The target was flagellar assembly protein H from Pelotomaculum sp. PtaU1.Bin035, possibly a single domain of it. Its binding site was almost entirely helical, running from a stretch rich in glycine and charged residues to a more hydrophobic patch. Everything said here about structures and binding comes from computation, not measurement.

Target sequence: MIEKAKRDEVSALAGARAEGKAEGKAEGRAEGKAEGRQEAICMYLRARFGDASQGLQQQIGEISKLEALDKIINKIYTANSLEEARAVIDGATK

Starting design, an 83-residue minibinder: MSARELARRALERRDEGREEGYREMKEAALRINARNLEEIRRRLPPEEARRRAKELSEALRRFMEAVGGLEEELAERAARRAQ

Co-folded model of the target and the binder:
Amino acid sequence: MIEKAKRDEVSALAGARAEGKAEGKAEGRAEGKAEGRQEAICMYLRARFGDASQGLQQQIGEISKLEALDKIINKIYTANSLEEARAVIDGATK
Amino acid sequence: MSARELARRALERRDEGREEGYREMKEAALRINARNLEEIRRRLPPEEARRRAKELSEALRRFMEAVGGLEEELAERAARRAQ
Repeated sequence: MIEKAKRDEVSALAGARAEGKAEGKAEGRAEGKAEGRQEAICMYLRARFGDASQGLQQQIGEISKLEALDKIINKIYTANSLEEARAVIDGATK
Repeated sequence: MSARELARRALERRDEGREEGYREMKEAALRINARNLEEIRRRLPPEEARRRAKELSEALRRFMEAVGGLEEELAERAARRAQ
């Protein structure tokens, strides 16, 4: 826990220095929103398909654009298999 | 303002964004699940529709529980920062 908090602080410090204060605030929130969507999509994949979705979860972690995550959100709940879920995810990144 | 304070505020902004993402995902899950259930009733024989609806409801329940855990984690971080 303490080591995790230190890593989070270091990451946030680097982000703040790179972005500037005002712009960093807006970009930090948008970055968090993308992370929240990624995390929730992964929770859905695990809840629906179990550990067999590990590869897709890793793929989701590489998608940071909110627009792509939005496309996935709107279609992923209709997937009935891992193959269909993969198609949804692959199609959002094209 | 110190570098530590800037980092702390940036983390707060990221966590605020995370909460927004979780909320949007929960809202989408509810909306789309309702749509899926309606389509299932329309398209499938009654026994298959009931089986499918049970599967979707259980997946939704597990998803909501998992996201709730993430939200609790955010609340704990916020409380820790306030101290």

The binder's first helix lay along the target's glycine-rich stretch, forming salt bridges with Arg29, Lys33, Glu35, Arg37 and Glu39, and continued to the target's Ile73 and Tyr77. Its second helix covered the target's Met43, Tyr44, Ala47 and Arg48. Every substitution below was made in the binder, and each mutant was built from and compared with the running best, initially the starting design.

The mutant p.Arg18Pro + p.Arg52Gln was predicted to diminish binding greatly, and no reliable bound arrangement emerged. The binder's Arg18, in the first helix, had lain against the target's Gly32 and Gly36 and formed salt bridges with Glu35 and Glu39, while Arg52, in the second, had hydrogen-bonded to the target's Asn80. Proline carries no charge and disrupts helices, making it the likelier cause, although the substitutions were not separated.

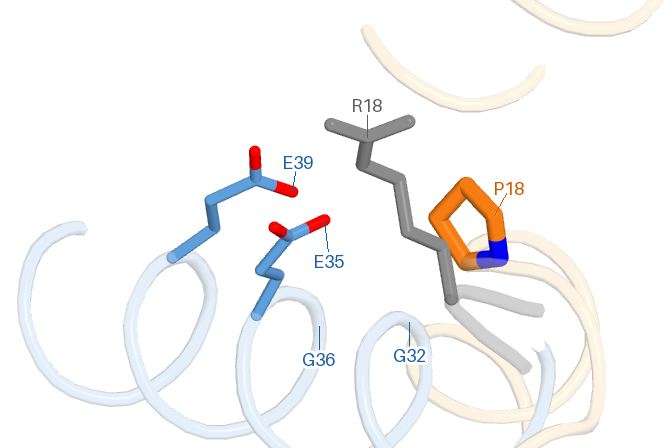
The p.Arg18Pro substitution, laid onto the earlier pose by target Gly32, Glu35, Gly36 and Glu39, with the old side chain gray, the new one orange and target residues blue. Throughout, dashed lines are the polar contacts of just the one model drawn; the discussion ignores those that don't recur across predictions.

For p.Glu20Arg, predicted binding was sharply diminished, again without a dependable pose. Glu20, in the first helix, had paired with the target's Arg29, with the target's Lys33 nearby. Reversing the charge probably introduced repulsion against this basic patch.

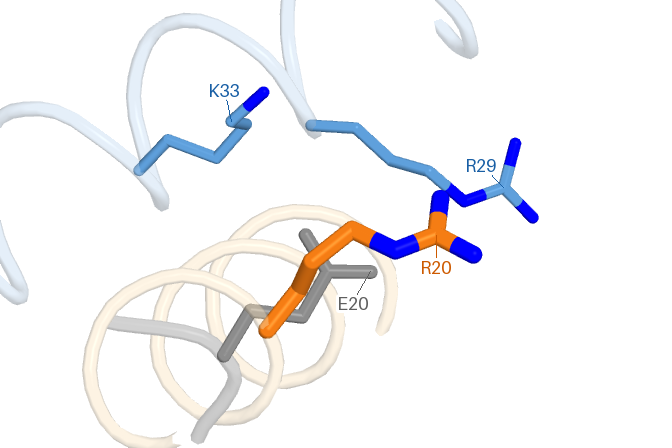
The p.Glu20Arg substitution near target Arg29 and Lys33.

The p.Ala59Ile mutant was predicted to boost binding and became the running best. Alanine at this second-helix position had contacted only the target's Arg48, whereas isoleucine also reached Tyr44. The larger nonpolar side chain plausibly buried more surface against the aromatic ring and the aliphatic stem of the arginine.

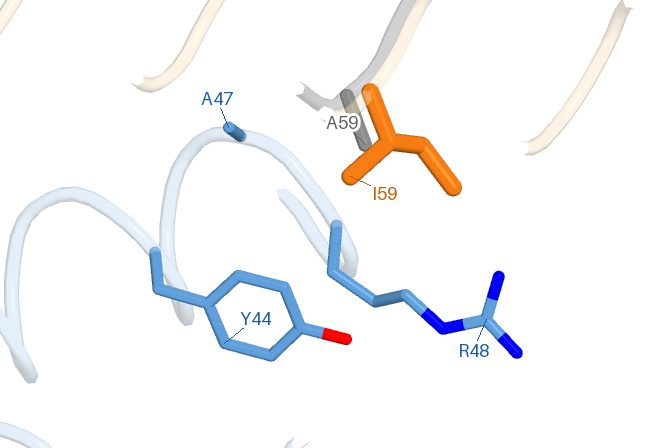
The p.Ala59Ile substitution beside target Tyr44, Ala47 and Arg48.

With p.Ala28Ile, predicted binding was essentially unchanged, and the substitution was not kept. Ala28, in the first helix, had only grazed the target's Ile73 and Tyr77. Isoleucine rested firmly against both, but the binder's Ile59 lost its contact with the target's Tyr44, so gain and loss may have cancelled.

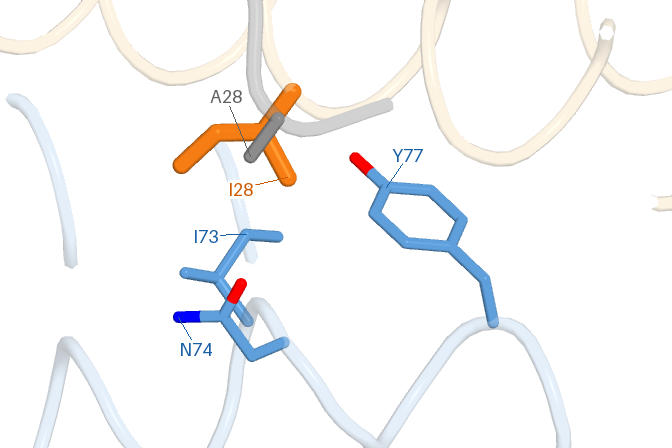
The p.Ala28Ile substitution beside target Ile73, Asn74 and Tyr77.

The p.Met25Ile substitution was predicted to diminish binding severely. Met25 had extended from the first helix to the target's Ala40, Ile41 and Ile73; isoleucine kept Ala40 and Ile73 but exchanged Ile41 for Arg37. The binder's Ile32 gained the target's Ile73, while its Arg18 left the target's Gly36. These modest changes did not explain so large an effect, though branching next to the backbone may have fitted poorly where the helices approached closely.

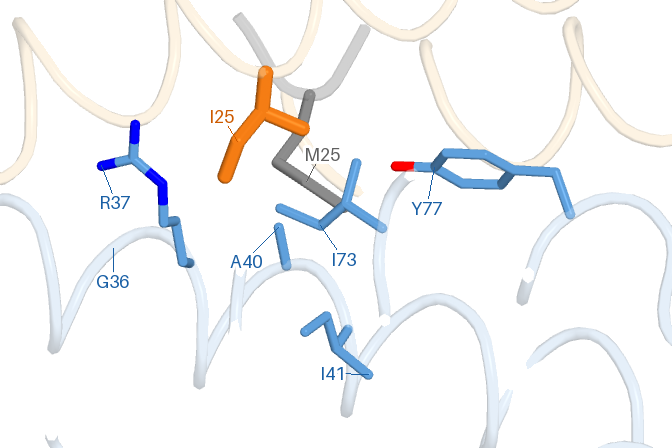
The p.Met25Ile substitution among target Arg37, Ala40, Ile41, Ile73 and Tyr77.

A large drop in predicted binding also followed p.Met25Glu + p.Leu70Tyr. Glu25 abandoned the nonpolar partners of methionine for the target's Lys33 and Arg37, forming a salt bridge with the latter. In the second helix, Tyr70 made no lasting contact where leucine had met the target's Glu39 and Met43. The binder shifted, its Arg14 trading the target's Glu35 for Glu27. A charge at a hydrophobic position may have pulled the helix out of register, but the tyrosine could also have contributed.

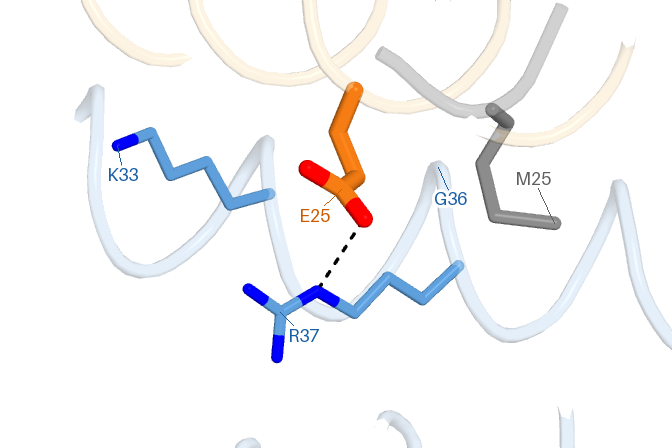
The p.Met25Glu substitution near target Lys33, Gly36 and Arg37, with the old binder laid onto the new pose.

Predicted binding held level with p.Leu11Val, which was set aside. Neither side chain at this first-helix position engaged the target consistently, and the binder's nearby Arg14 merely moved from the target's Gly28 to Glu31.

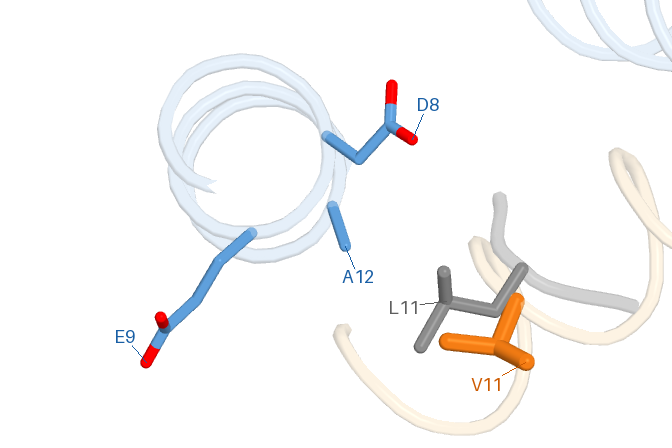
The p.Leu11Val substitution near target Asp8, Glu9 and Ala12.

Nor did p.Leu6Glu appreciably alter predicted binding. Position 6, near the binder's amino terminus, had no stable partner on the target as either leucine or glutamate, which probably explained its tolerance of a new charge.

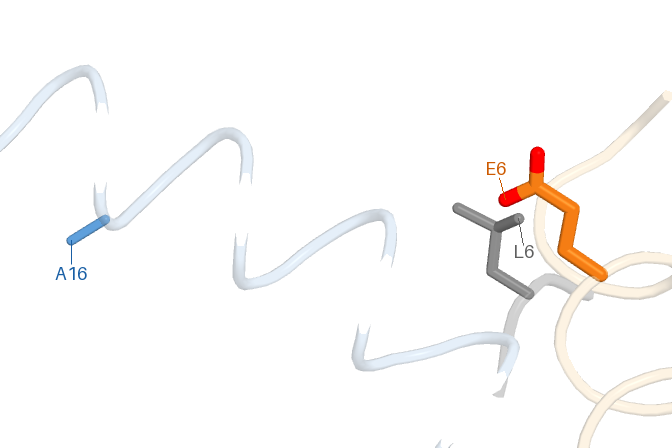
The p.Leu6Glu substitution near target Ala16.

The p.Gly21Ala substitution was predicted to boost binding and was carried forward alongside Ile59. Glycine, in the first helix, had only brushed the target's Lys33 and Arg37. The added methyl group settled against both and against Gly36, although the binder's Phe63 lost touch with the target's Ala40. Alanine probably filled the shallow space left by the target's glycine, and its greater helix propensity may also have helped.

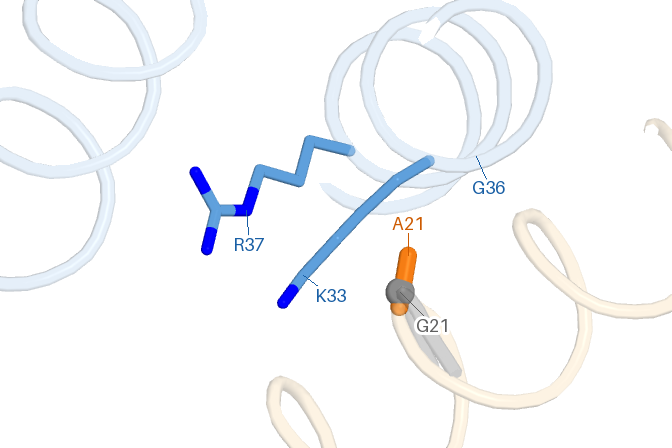
The p.Gly21Ala substitution beside target Lys33, Gly36 and Arg37.

Together, p.Met25Ala + p.Asn33Phe were predicted to boost binding, and both entered the running best. Ala25 gave up the target's Ala40, Ile41 and the side-chain contact with Tyr77, but retained Ile73 and a hydrogen bond from its own backbone to Tyr77. Further along the first helix, Asn33 had made no persistent contact, whereas phenylalanine lay against the target's Tyr44 and Tyr77. The binder's Phe63 also gained Tyr77. Shrinking one side chain may have made room for an aromatic cluster, but neither substitution could be credited alone. The result did show that methionine was dispensable in this setting.

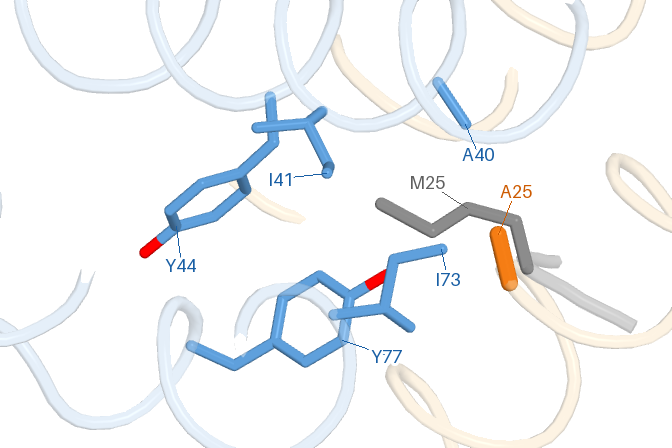
The p.Met25Ala substitution among target Ala40, Ile41, Tyr44, Ile73 and Tyr77.

The p.Glu20Gln mutant left predicted binding much as it was and was not adopted. In the running best, Glu20 formed a salt bridge with the target's Lys33. Glutamine lost the ionic pairing but stayed against the lysine, and the binder's Glu16 gained closer contact with the target's Arg29. Taken with p.Glu20Arg, this suggested that avoiding a positive charge mattered more than supplying a negative one.

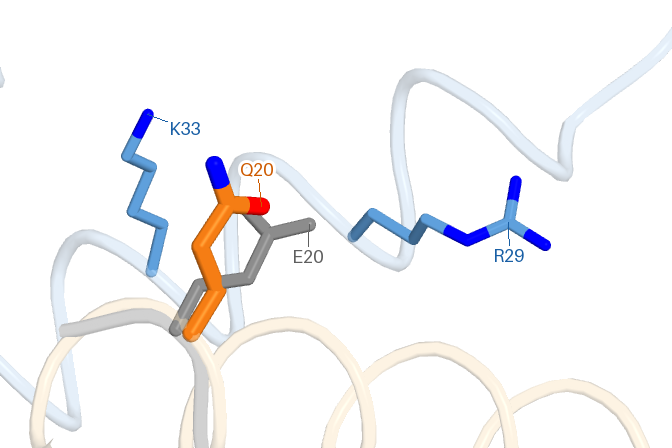
The p.Glu20Gln substitution near target Arg29 and Lys33.

No clear change in predicted binding came from p.Leu70His. Leucine by then only skimmed the target's Glu39 and Met43. Histidine made fuller contact with Met43, as did the binder's Tyr22 and Val67, yet these additions brought no evident benefit, and leucine was retained.

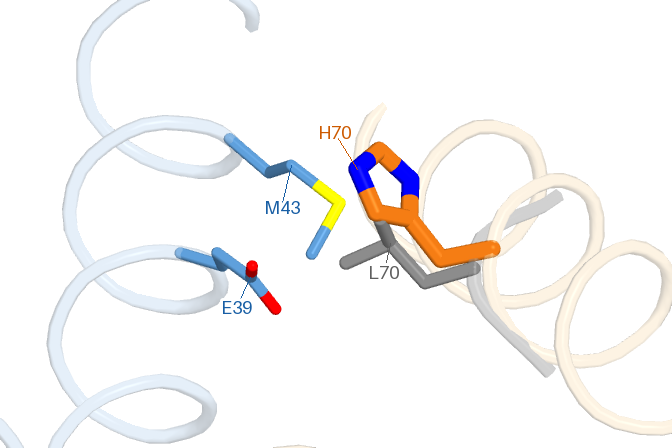
The p.Leu70His substitution near target Glu39 and Met43.

The p.Ala7Tyr substitution was likewise predicted to be neutral. Ala7, early in the first helix, had touched the target's Leu13, while tyrosine found no regular partner. That peripheral contact therefore appeared to contribute little.

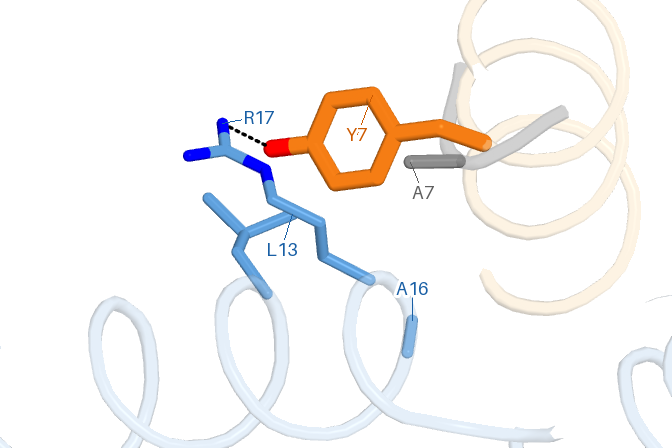
The p.Ala7Tyr substitution near target Leu13, Ala16 and Arg17, with the old binder laid onto the new pose.

For p.Arg14Gln, predicted binding stayed about the same. Arg14, in the first helix, had formed salt bridges with the target's Asp8, Glu31 and Glu35. Glutamine remained against the target's Gly28 and hydrogen-bonded to Glu31, while the binder's Arg18 lost its salt bridge to the target's Glu39. Such ion pairs may have been worth little because water competes for exposed charges. Arginine stayed in the running best.

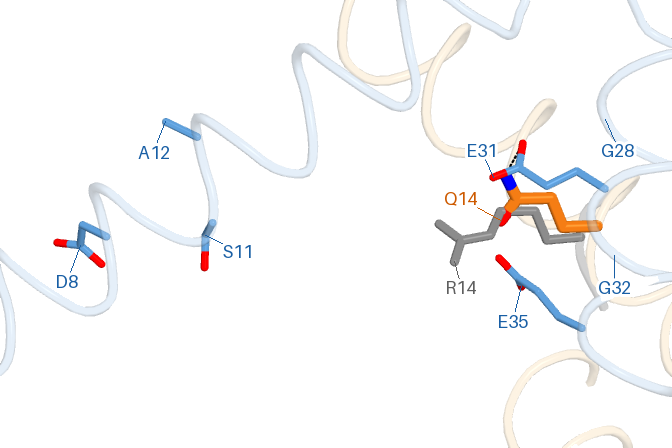
The p.Arg14Gln substitution near target Asp8, Gly28, Glu31 and Glu35.

The mutant p.Leu11Met + p.Arg62Lys had no distinct effect on predicted binding and was not taken further. Leu11 had come to rest against the target's Glu9 and Ala12, contacts that methionine did not maintain. In the second helix, Lys62 still lay against the target's Ala47 but lacked arginine's hydrogen bond to its backbone. Neither lost interaction seemed essential.

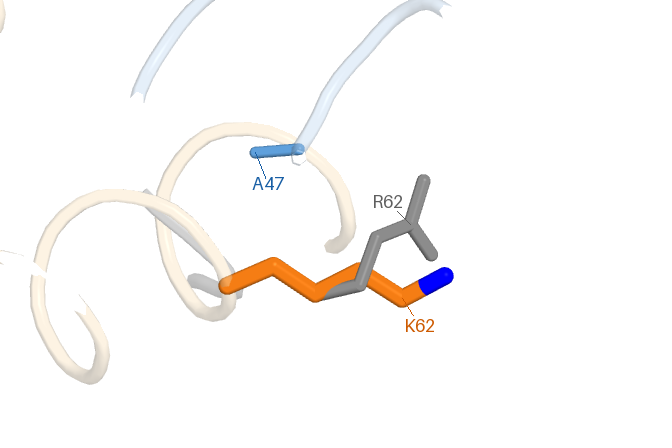
The p.Arg62Lys substitution beside target Ala47.

The p.Ile59Asn substitution was predicted to diminish binding. Isoleucine had leaned on the target's Arg48; asparagine instead hydrogen-bonded to Arg48, Asn80 and the backbone of Tyr77. The pose moved, separating the binder's Ala21 from the target's Arg37 and its Ile32 from Tyr77. The backbone hydrogen bond from the binder's Ala25 to Tyr77 was also lost, though its Ala29 and Phe33 formed new ones. As with p.Ala59Ile, the inference was that nonpolar bulk suited this position, and that added hydrogen bonds did not repay its loss.

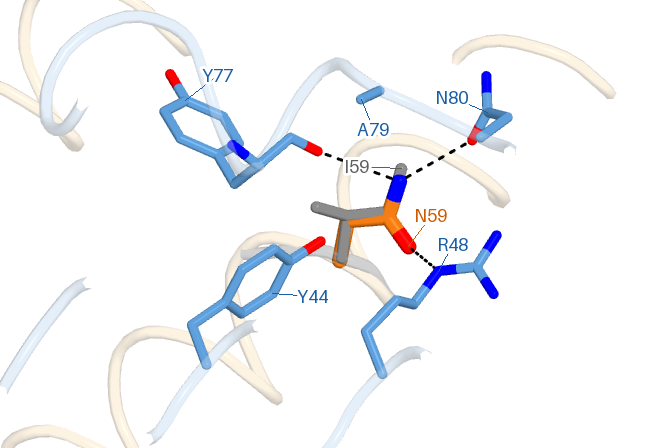
The p.Ile59Asn substitution near target Tyr44, Arg48, Tyr77 and Asn80, with the old binder laid onto the new pose.

Predicted binding was little affected by p.Arg52Phe, and the running best stood. Arg52 no longer hydrogen-bonded to the target's Asn80 and instead sat near the like-charged Arg48. Phenylalanine removed that possible repulsion but established no contact of its own. This tolerance was consistent with proline having caused the loss in p.Arg18Pro + p.Arg52Gln.

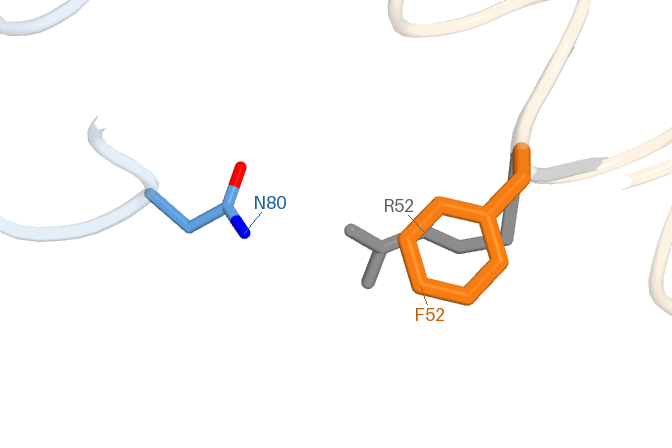
The p.Arg52Phe substitution near target Asn80.

The best design overall carried p.Gly21Ala + p.Met25Ala + p.Asn33Phe + p.Ala59Ile. It was predicted to bind far better than the starting design, and its interface was modelled with confidence.

Final design: MSARELARRALERRDEGREEAYREAKEAALRIFARNLEEIRRRLPPEEARRRAKELSEILRRFMEAVGGLEEELAERAARRAQ

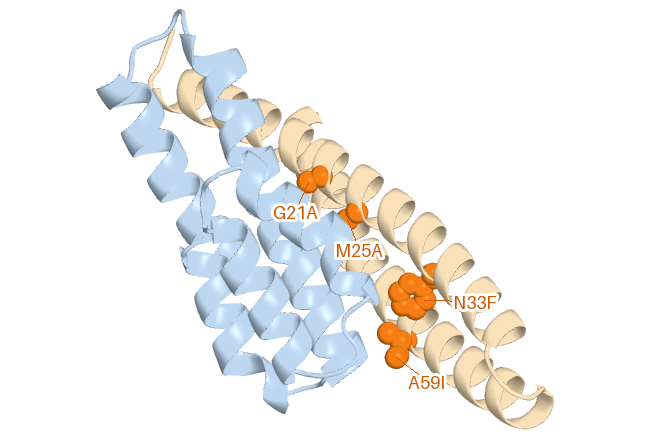
The whole final complex, with the target pale blue, the binder pale orange and side chains that differ from the start shown as orange spheres.

Taken together, the predictions favored close nonpolar contact in the middle of the site and around the target's tyrosines. They favored alanine at binder position 21, against the target's Lys33, Gly36 and Arg37, and isoleucine at position 59, against the target's Arg48. Alanine at position 25 was favored in combination with phenylalanine at 33, which joined the binder's Phe63 against the target's Tyr44 and Tyr77. The binder's Ala29 and Ile32 also covered Tyr77, and its Arg18 and Glu24 supplied complementary charges, though none of these was tested alone. Position 20 suited an acidic or neutral polar side chain, while binder positions 6, 7, 11, 14, 28, 52 and 62, and histidine at 70, tolerated the changes tried without gain. The predictions argued against a positive charge at position 20, isoleucine at 25 and a small polar residue at 59, and, less certainly because they were tried in pairs, against proline at 18 and glutamate at 25.